# Designing an antibody Fv against a RelE family toxin

The target is a type II toxin-antitoxin system RelE family toxin from Lentisphaera.

Target sequence: MSNYKIEFKKSALKEIEKINKTDAKKIMIRIGELASEPRPFNCIKLTNDDKYRVRVGDYRVLYEIIDELLVINVVKIKHRKEVYKQN

Starting Fv, numbered sequentially along each chain: VH: EVQLVESGGGVVQPGGSLRLSCVASGFSIWLAIINWVRQAPGKGLEWVAFVESLFDYKYYAESVRGRFTISRDDSKNTVFLQMDSLRPEDTAIYYCAKDLGPALLGALLSAFDHWGQGTLVTVSS VL: QSALTQPASVSGSPGQSITISCTGTTSDIGGYNYVSWYQQHPGKAPKAIIFDVSRRPSGISNRFSGSKFGNTASLTISGLQAEDEADYYCAAPENPNVLLFGGGTKVTVL

This is the structural model for those sequences.
Amino acid sequence: MSNYKIEFKKSALKEIEKINKTDAKKIMIRIGELASEPRPFNCIKLTNDDKYRVRVGDYRVLYEIIDELLVINVVKIKHRKEVYKQN
Amino acid sequence: EVQLVESGGGVVQPGGSLRLSCVASGFSIWLAIINWVRQAPGKGLEWVAFVESLFDYKYYAESVRGRFTISRDDSKNTVFLQMDSLRPEDTAIYYCAKDLGPALLGALLSAFDHWGQGTLVTVSS
Amino acid sequence: QSALTQPASVSGSPGQSITISCTGTTSDIGGYNYVSWYQQHPGKAPKAIIFDVSRRPSGISNRFSGSKFGNTASLTISGLQAEDEADYYCAAPENPNVLLFGGGTKVTVL
């Protein structure tokens, strides 16, 4: 049985703090579920980054899986409409 | 800058009550796990209680269960410790401490990365 | 009633390495990789120096290292300096969601 530890980049925590409490709770519940299932059937593995993404309502959660350490590192949380073409 | 500031300590008689406050700045307590830790004069650290703020789950050391109540007011970014039926062995400096990680269902405490200065509670007989 | 067991004191000379032990049970140190260590100077609040057994918070010197084996965690301070003279506490969670501290170790720099 694998139970992963969830860690957050400091910037990801700041992003969650700006989200309304109702949506933040849904996001945090889904993130917590990654501890027992780091690759849910509807996650997307990003081809070039070795990162994973799950959707929670209008938000996308970007995370890394470090299987050797049983760690999930939450990197970014973005509202769907906040994706910009810059660079 | 993350800061925690305790207040509300003082001198009370056995059986009395006190309410401690821990005001947070630089972060939002509703995503945090906030703890009370006490230290009797000349003694070591003792964990007292924490509140898991996202879902408002509360946990207590056996030594204070039924006498102390932890609570919070998110609009004031403040955590409280209501201490009833105080005993001389409750005499200590009481620290407010933030866990390193945010509140998550089923998470265990990792480490206390920020501490307040402490507030002294004296229960004299 | 349960506490983690630490030696009451440890001493060393400047430049030496010292190790502080912290012994618990399979229910705490042996059961989780969540051991933390705190340094406390007289009159000050504690400061975290190690978390998750062996990791250092930002700003903590690499002279501090942590490990565990079975039910015993260890804090090693290498290159001992005068400012390392303080009290040191280990901590670990226990089922069910209770945190245990060790009794503390006074480090003296000779």

All structures here are computed, and whether an edit strengthens, weakens or preserves binding is likewise a prediction, not a measurement.

## The heavy-chain loops and their light-chain neighbours

Problem: Is VH L31Y+L54Q harmful or helpful?

Solution: Very harmful, the prediction says. In the parent sequence, VH L31 (CDR-H1) lies against target I16 and E17, while VH L54 (CDR-H2) touches target K25 and M28 and forms a backbone hydrogen bond with K25. The mutant has no reliable pose. Added bulk or polarity may disturb these contacts, but neither edit can be singled out.

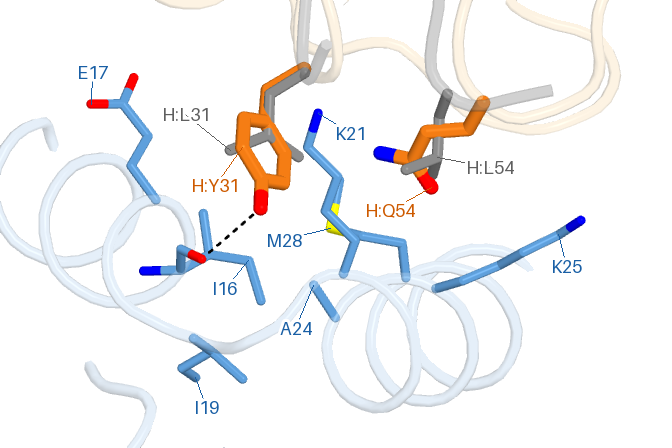
VH L31Y+L54Q near target I16, E17, K25 and M28, with old side chains gray, new ones orange and target residues blue. In every panel, a dashed line is a polar contact in that particular model; the text goes by what most predictions agree on, which may be fewer bonds.

Problem: Explain whether VH L31F + VL R55K gains or loses affinity compared with the parent sequence.

Solution: It loses much of its predicted affinity and cannot be placed confidently. Phenylalanine may crowd target I16, and lysine may reproduce poorly the salt bridge from VL R55 (CDR-L2) to target E7.

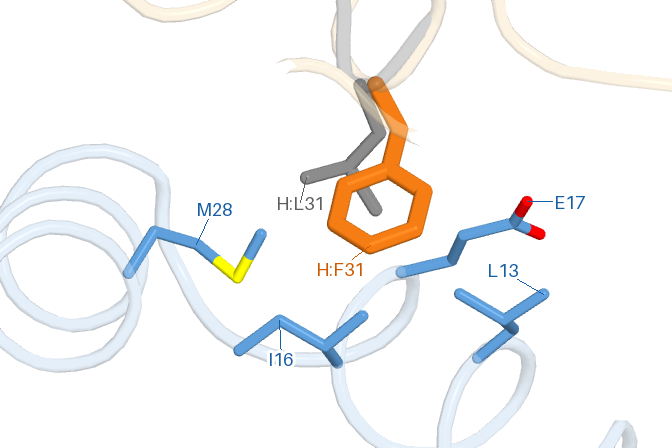
VH L31F with target L13, I16, E17 and M28.

Problem: Would ordering VH L104T give me a better binder than I have now?

Solution: No, a worse one is expected. VH L104 (CDR-H3) nestles against target I6, F8 and M28, whereas threonine reaches only F8. VH S28 and W30 also lose contact with target E17, although VH L31 picks up M28. A short, polar side chain probably underfills this hydrophobic patch.

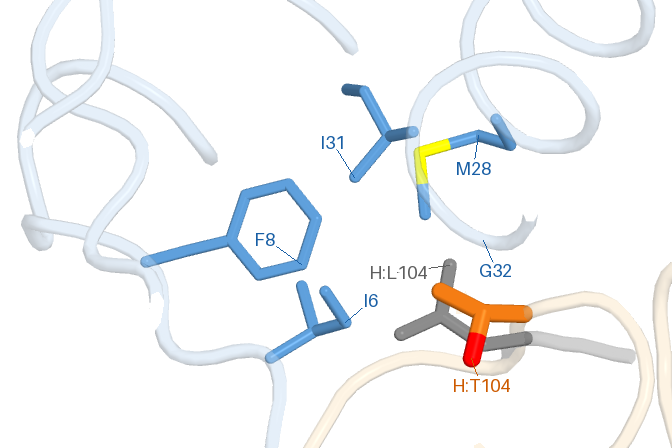
VH L104T with target I6, F8 and M28.

Problem: Is VH P102E + VL Y34F+D52E harmful or helpful?

Solution: Very harmful, by prediction, with no dependable pose. VH P102 sits against target F8, L13 and M28, a greasy setting where a charge is plausibly costly. However, VL Y34 and D52 both touch target K5, the latter through a salt bridge, so the cause is unresolved.

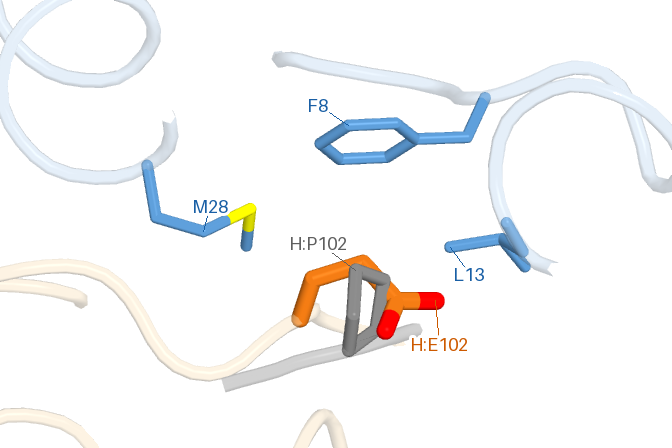
VH P102E with target F8, L13 and M28.

## CDR-H1 and the loops across from it

Problem: Does VH F27G gain or lose affinity?

Solution: Neither; predicted affinity is about the same. VH F27 only grazes target E17, and glycine makes no lasting contact. The neighbouring VH S28 also loses its contact with E17, suggesting that the ring contributes little to binding. The parent sequence stays.

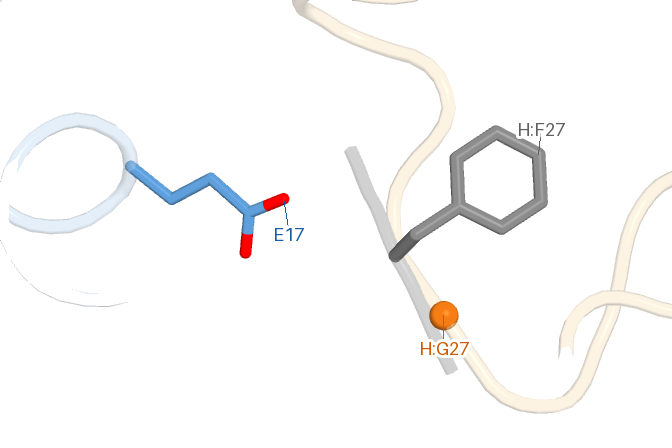
VH F27G with target E17.

Problem: Would ordering VH F112L + VL D28N give me a better binder?

Solution: No, a roughly equivalent one is predicted. Neither position, in CDR-H3 and CDR-L1 respectively, holds a contact with the target before or after, which fits the result. The edits are not kept.

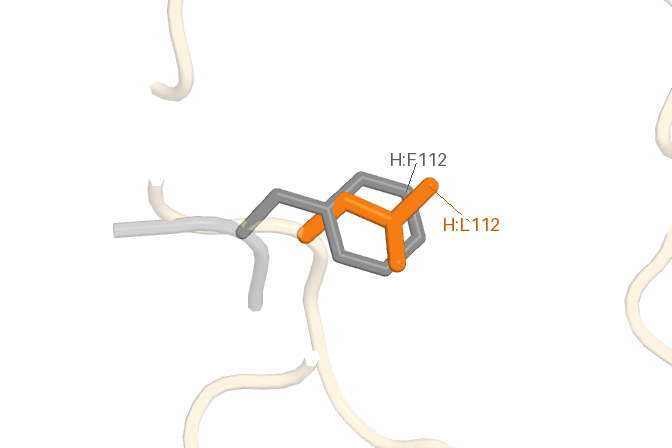
VH F112L, with no target residue close enough to draw.

Problem: Is VH L31I+S110H + VL D52E harmful or helpful?

Solution: Harmful, the model suggests, and the pose is uncertain. Isoleucine changes the shape presented to target I16. The other edits replace two partners of target K5: the hydrogen-bonding VH S110 and the salt-bridging VL D52. Any of these could be responsible.

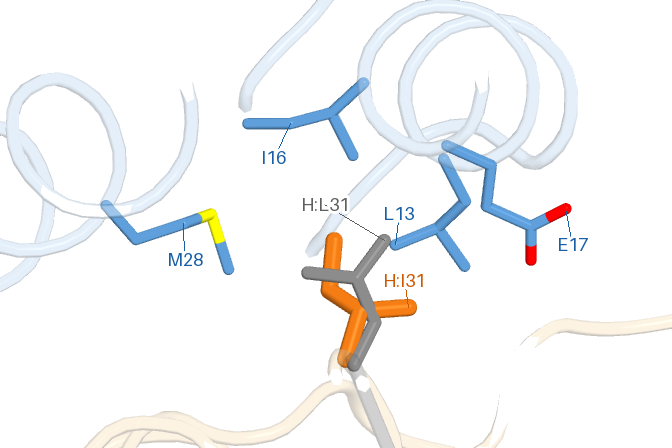
VH L31I with target L13, I16, E17 and M28.

Problem: Explain whether VH W30H + VL D52Q gains or loses affinity.

Solution: Predicted affinity falls sharply, and no convincing pose emerges. VH W30 spreads across target E17, K21 and A24, a span that the smaller histidine may not cover. Glutamine also removes the charge that paired VL D52 with target K5.

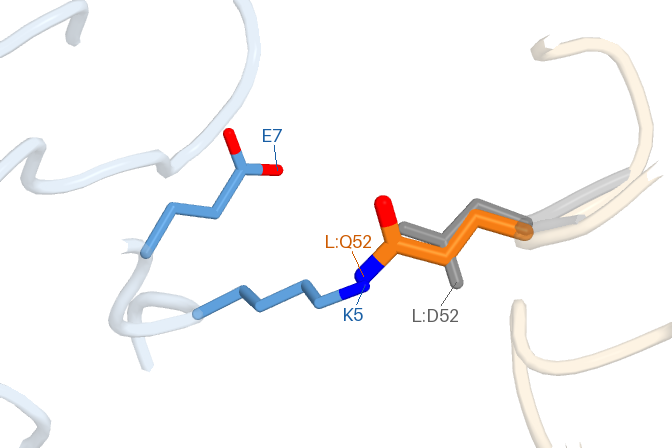
VL D52Q laid onto the parent sequence's pose, with target K5 and E7.

Problem: Would ordering VH F27R+S28A+S110G give me a better binder?

Solution: No, a far worse one is predicted, with no trustworthy pose. The mutant adds a positive charge near a lysine-rich helix and removes the hydroxyls of VH S28, beside target E17, and VH S110, bonded to target K5. Their separate effects are unknown.

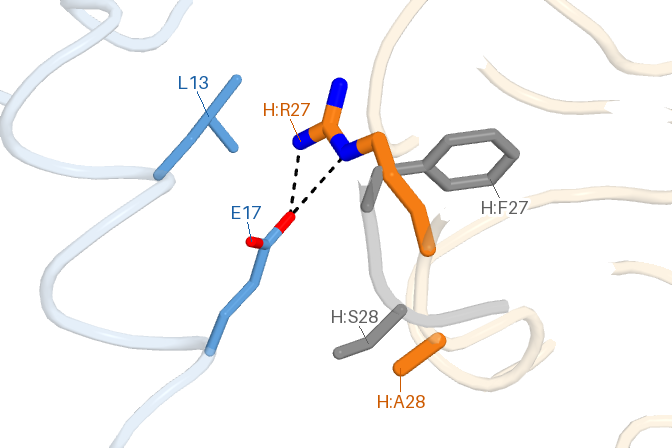
VH F27R+S28A with target L13 and E17.

## The target's strand and helices

Problem: Is VH G101Q+L105P + VL Y34D harmful or helpful?

Solution: Helpful, according to the prediction. Two CDR-H3 positions that had no stable contact now engage: VH Q101 hydrogen-bonds to the backbone of target I6, and VH P105 rests on target I29. VL D34 turns tyrosine's simple contact with target K5 into a salt bridge.

Elsewhere, VH G26 gains a backbone hydrogen bond to target K14 and VH L31 reaches target M28, while VH S110 releases K5. Each edit looks chemically well matched, but credit belongs to the set. This mutant becomes the parent sequence.

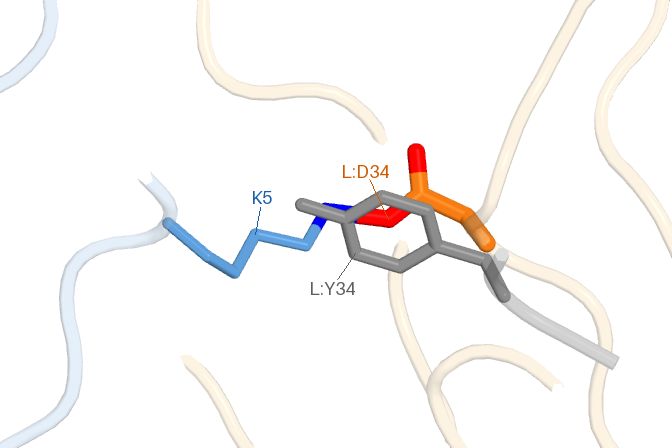
VL Y34D with target K5.

Problem: Does VH L104V + VL N33T gain or lose affinity against the new parent sequence?

Solution: It is predicted to lose affinity. Valine keeps target F8 and M28 but misses I6, and the bond from VH G26 to target K14 disappears. VH P105 gains M28, and VL T33 brushes target K5, which asparagine did not. The shortened VH 104 is the likelier cause, though this pair cannot prove it.

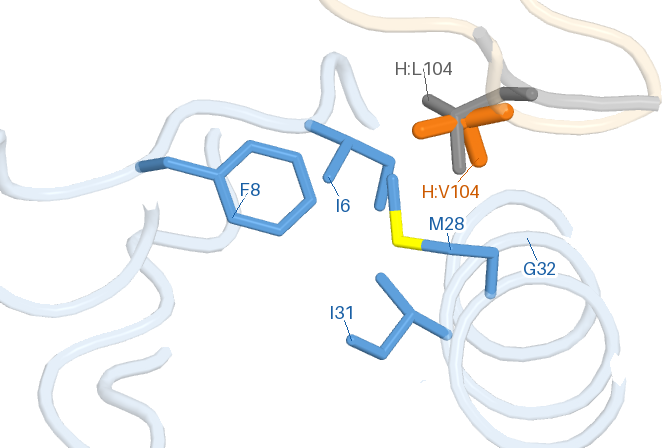
VH L104V with target I6, F8 and M28.

Problem: Would ordering VH F27H+S53R + VL G31K give me a better binder?

Solution: No, the model expects a worse one. VH H27 now touches target K14, and VH R53 makes a backbone hydrogen bond with target K21, which serine only skimmed. VL K31, like glycine, stays clear of the target. Lost are the K21 salt bridge from framework VH D74, the VH G26 bond to K14 and the VH L31 contact with target M28. Extra positive charge near these lysines may outweigh the new contacts.

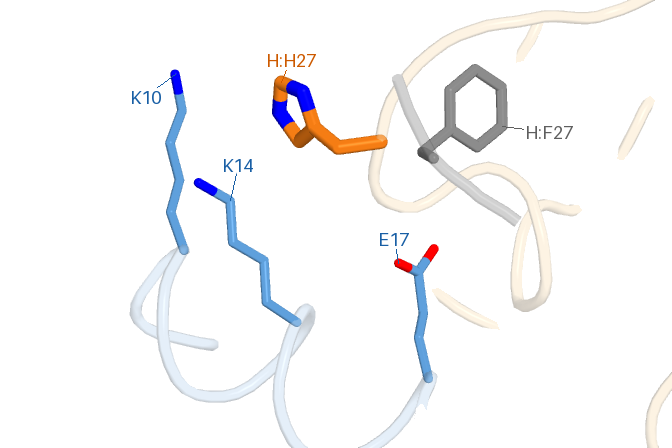
VH F27H with target K10, K14 and E17.

## Around target K5 and the interface rim

Problem: Is VL N33T+V98T harmful or helpful?

Solution: Helpful, in the model. VL T33 (CDR-L1) again comes lightly against target K5, and VH F55 gains target M28. VL 98 (CDR-L3) has no persistent contact as either residue. A hydroxyl could suit the lysine, but these small changes do not show which edit matters. Both join the parent sequence.

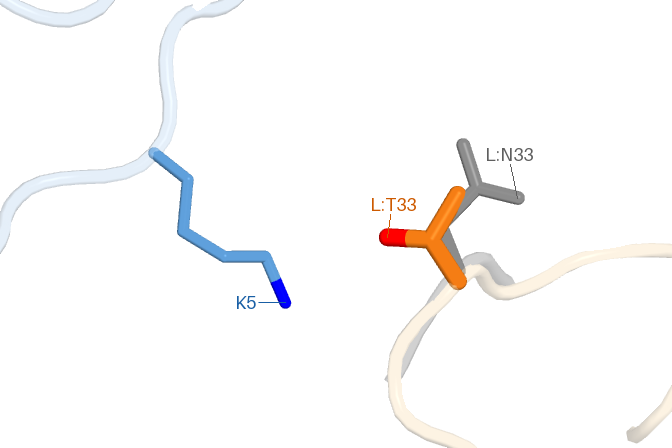
VL N33T with target K5.

Problem: Explain whether VH Y57R gains or loses affinity.

Solution: It gains predicted affinity and becomes the parent sequence. Neither residue at this CDR-H2 position keeps a contact with the target. An unfavourable approach between VL D52 and target E7 disappears, but the contacts offer no direct explanation.

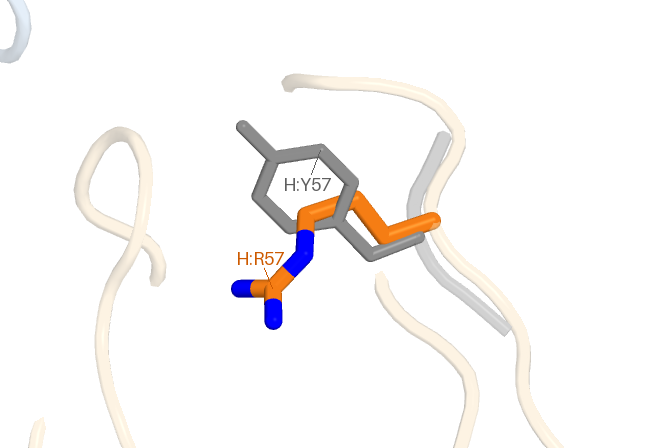
VH Y57R, with no target residue close enough to draw.

Problem: Would ordering VH L104V alone give me a better binder?

Solution: No, a worse binder is predicted. Valine again loses target I6, even as VH P105 gains target M28. Threonine lost the same contact, so this site seems to need leucine's reach as well as a hydrophobic side chain.

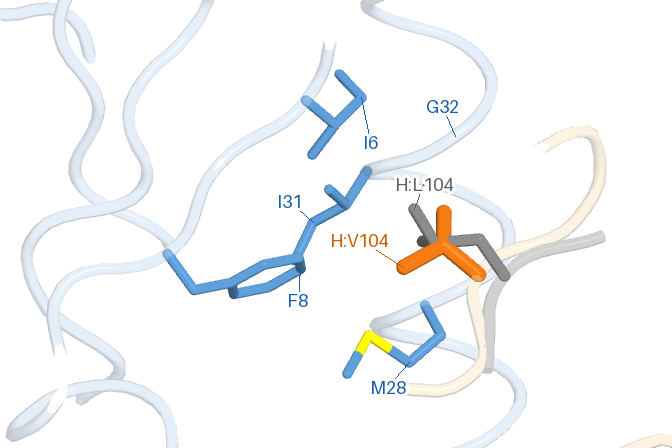
VH L104V with target I6, F8 and M28.

Problem: Is VH Q101D harmful or helpful?

Solution: Harmful, by prediction. Aspartate trades the hydrogen bond to the target I6 backbone for a salt bridge with target K5. VL T33 loses the hydrogen bond it makes to K5 in the parent sequence, and VH D74 loses its bridge to target K21. K5 already pairs with VL D34 and D52, so another acid probably adds less than glutamine's backbone bond did.

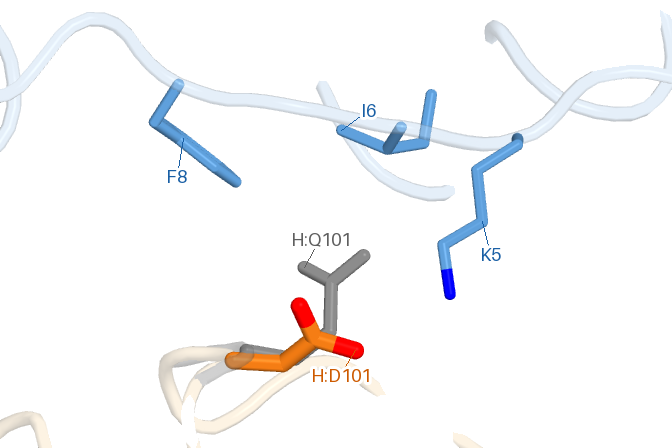
VH Q101D with target K5, I6 and F8.

## What this target wants from a binder

The best design carries VH Y57R+G101Q+L105P and VL N33T+Y34D+V98T. It is predicted to bind far better than the starting Fv, with a confidently modelled interface.

Final sequence: VH: EVQLVESGGGVVQPGGSLRLSCVASGFSIWLAIINWVRQAPGKGLEWVAFVESLFDRKYYAESVRGRFTISRDDSKNTVFLQMDSLRPEDTAIYYCAKDLQPALPGALLSAFDHWGQGTLVTVSS VL: QSALTQPASVSGSPGQSITISCTGTTSDIGGYTDVSWYQQHPGKAPKAIIFDVSRRPSGISNRFSGSKFGNTASLTISGLQAEDEADYYCAAPENPNTLLFGGGTKVTVL

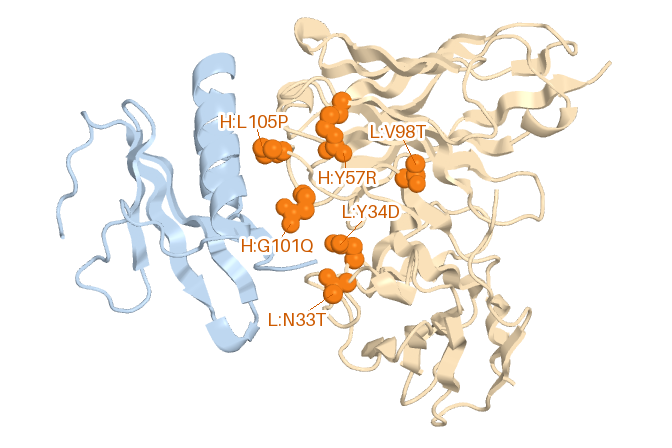
The final complex, with the target pale blue, the binder pale orange and side chains that differ from the start as orange spheres.

The predictions favor nonpolar cover for target I6, F8, L13, I16, M28 and I29, supplied by VH P102, L104, P105, L31, L54 and F55. The evidence is clearest for leucine at VH 104, where both shorter replacements do worse. VH W30 adds a broad ring across target E17, K21 and A24.

Around that core, they favor matched polar partners: glutamine at VH 101 for the target I6 backbone, VL D34, D52 and T33 for target K5, VL R55 for target E7, and VH D74 for target K21. Arginine at VH 57 is also favored, for reasons that remain unclear.

The predictions argue against shortening VH L104 or giving up the VH Q101 backbone bond for another salt bridge. They also suggest caution about replacing VH W30, L31 or VL D52, putting a charge at VH 102, or adding positive charge beside the target's helical lysines, although those changes are tested only in combination with others.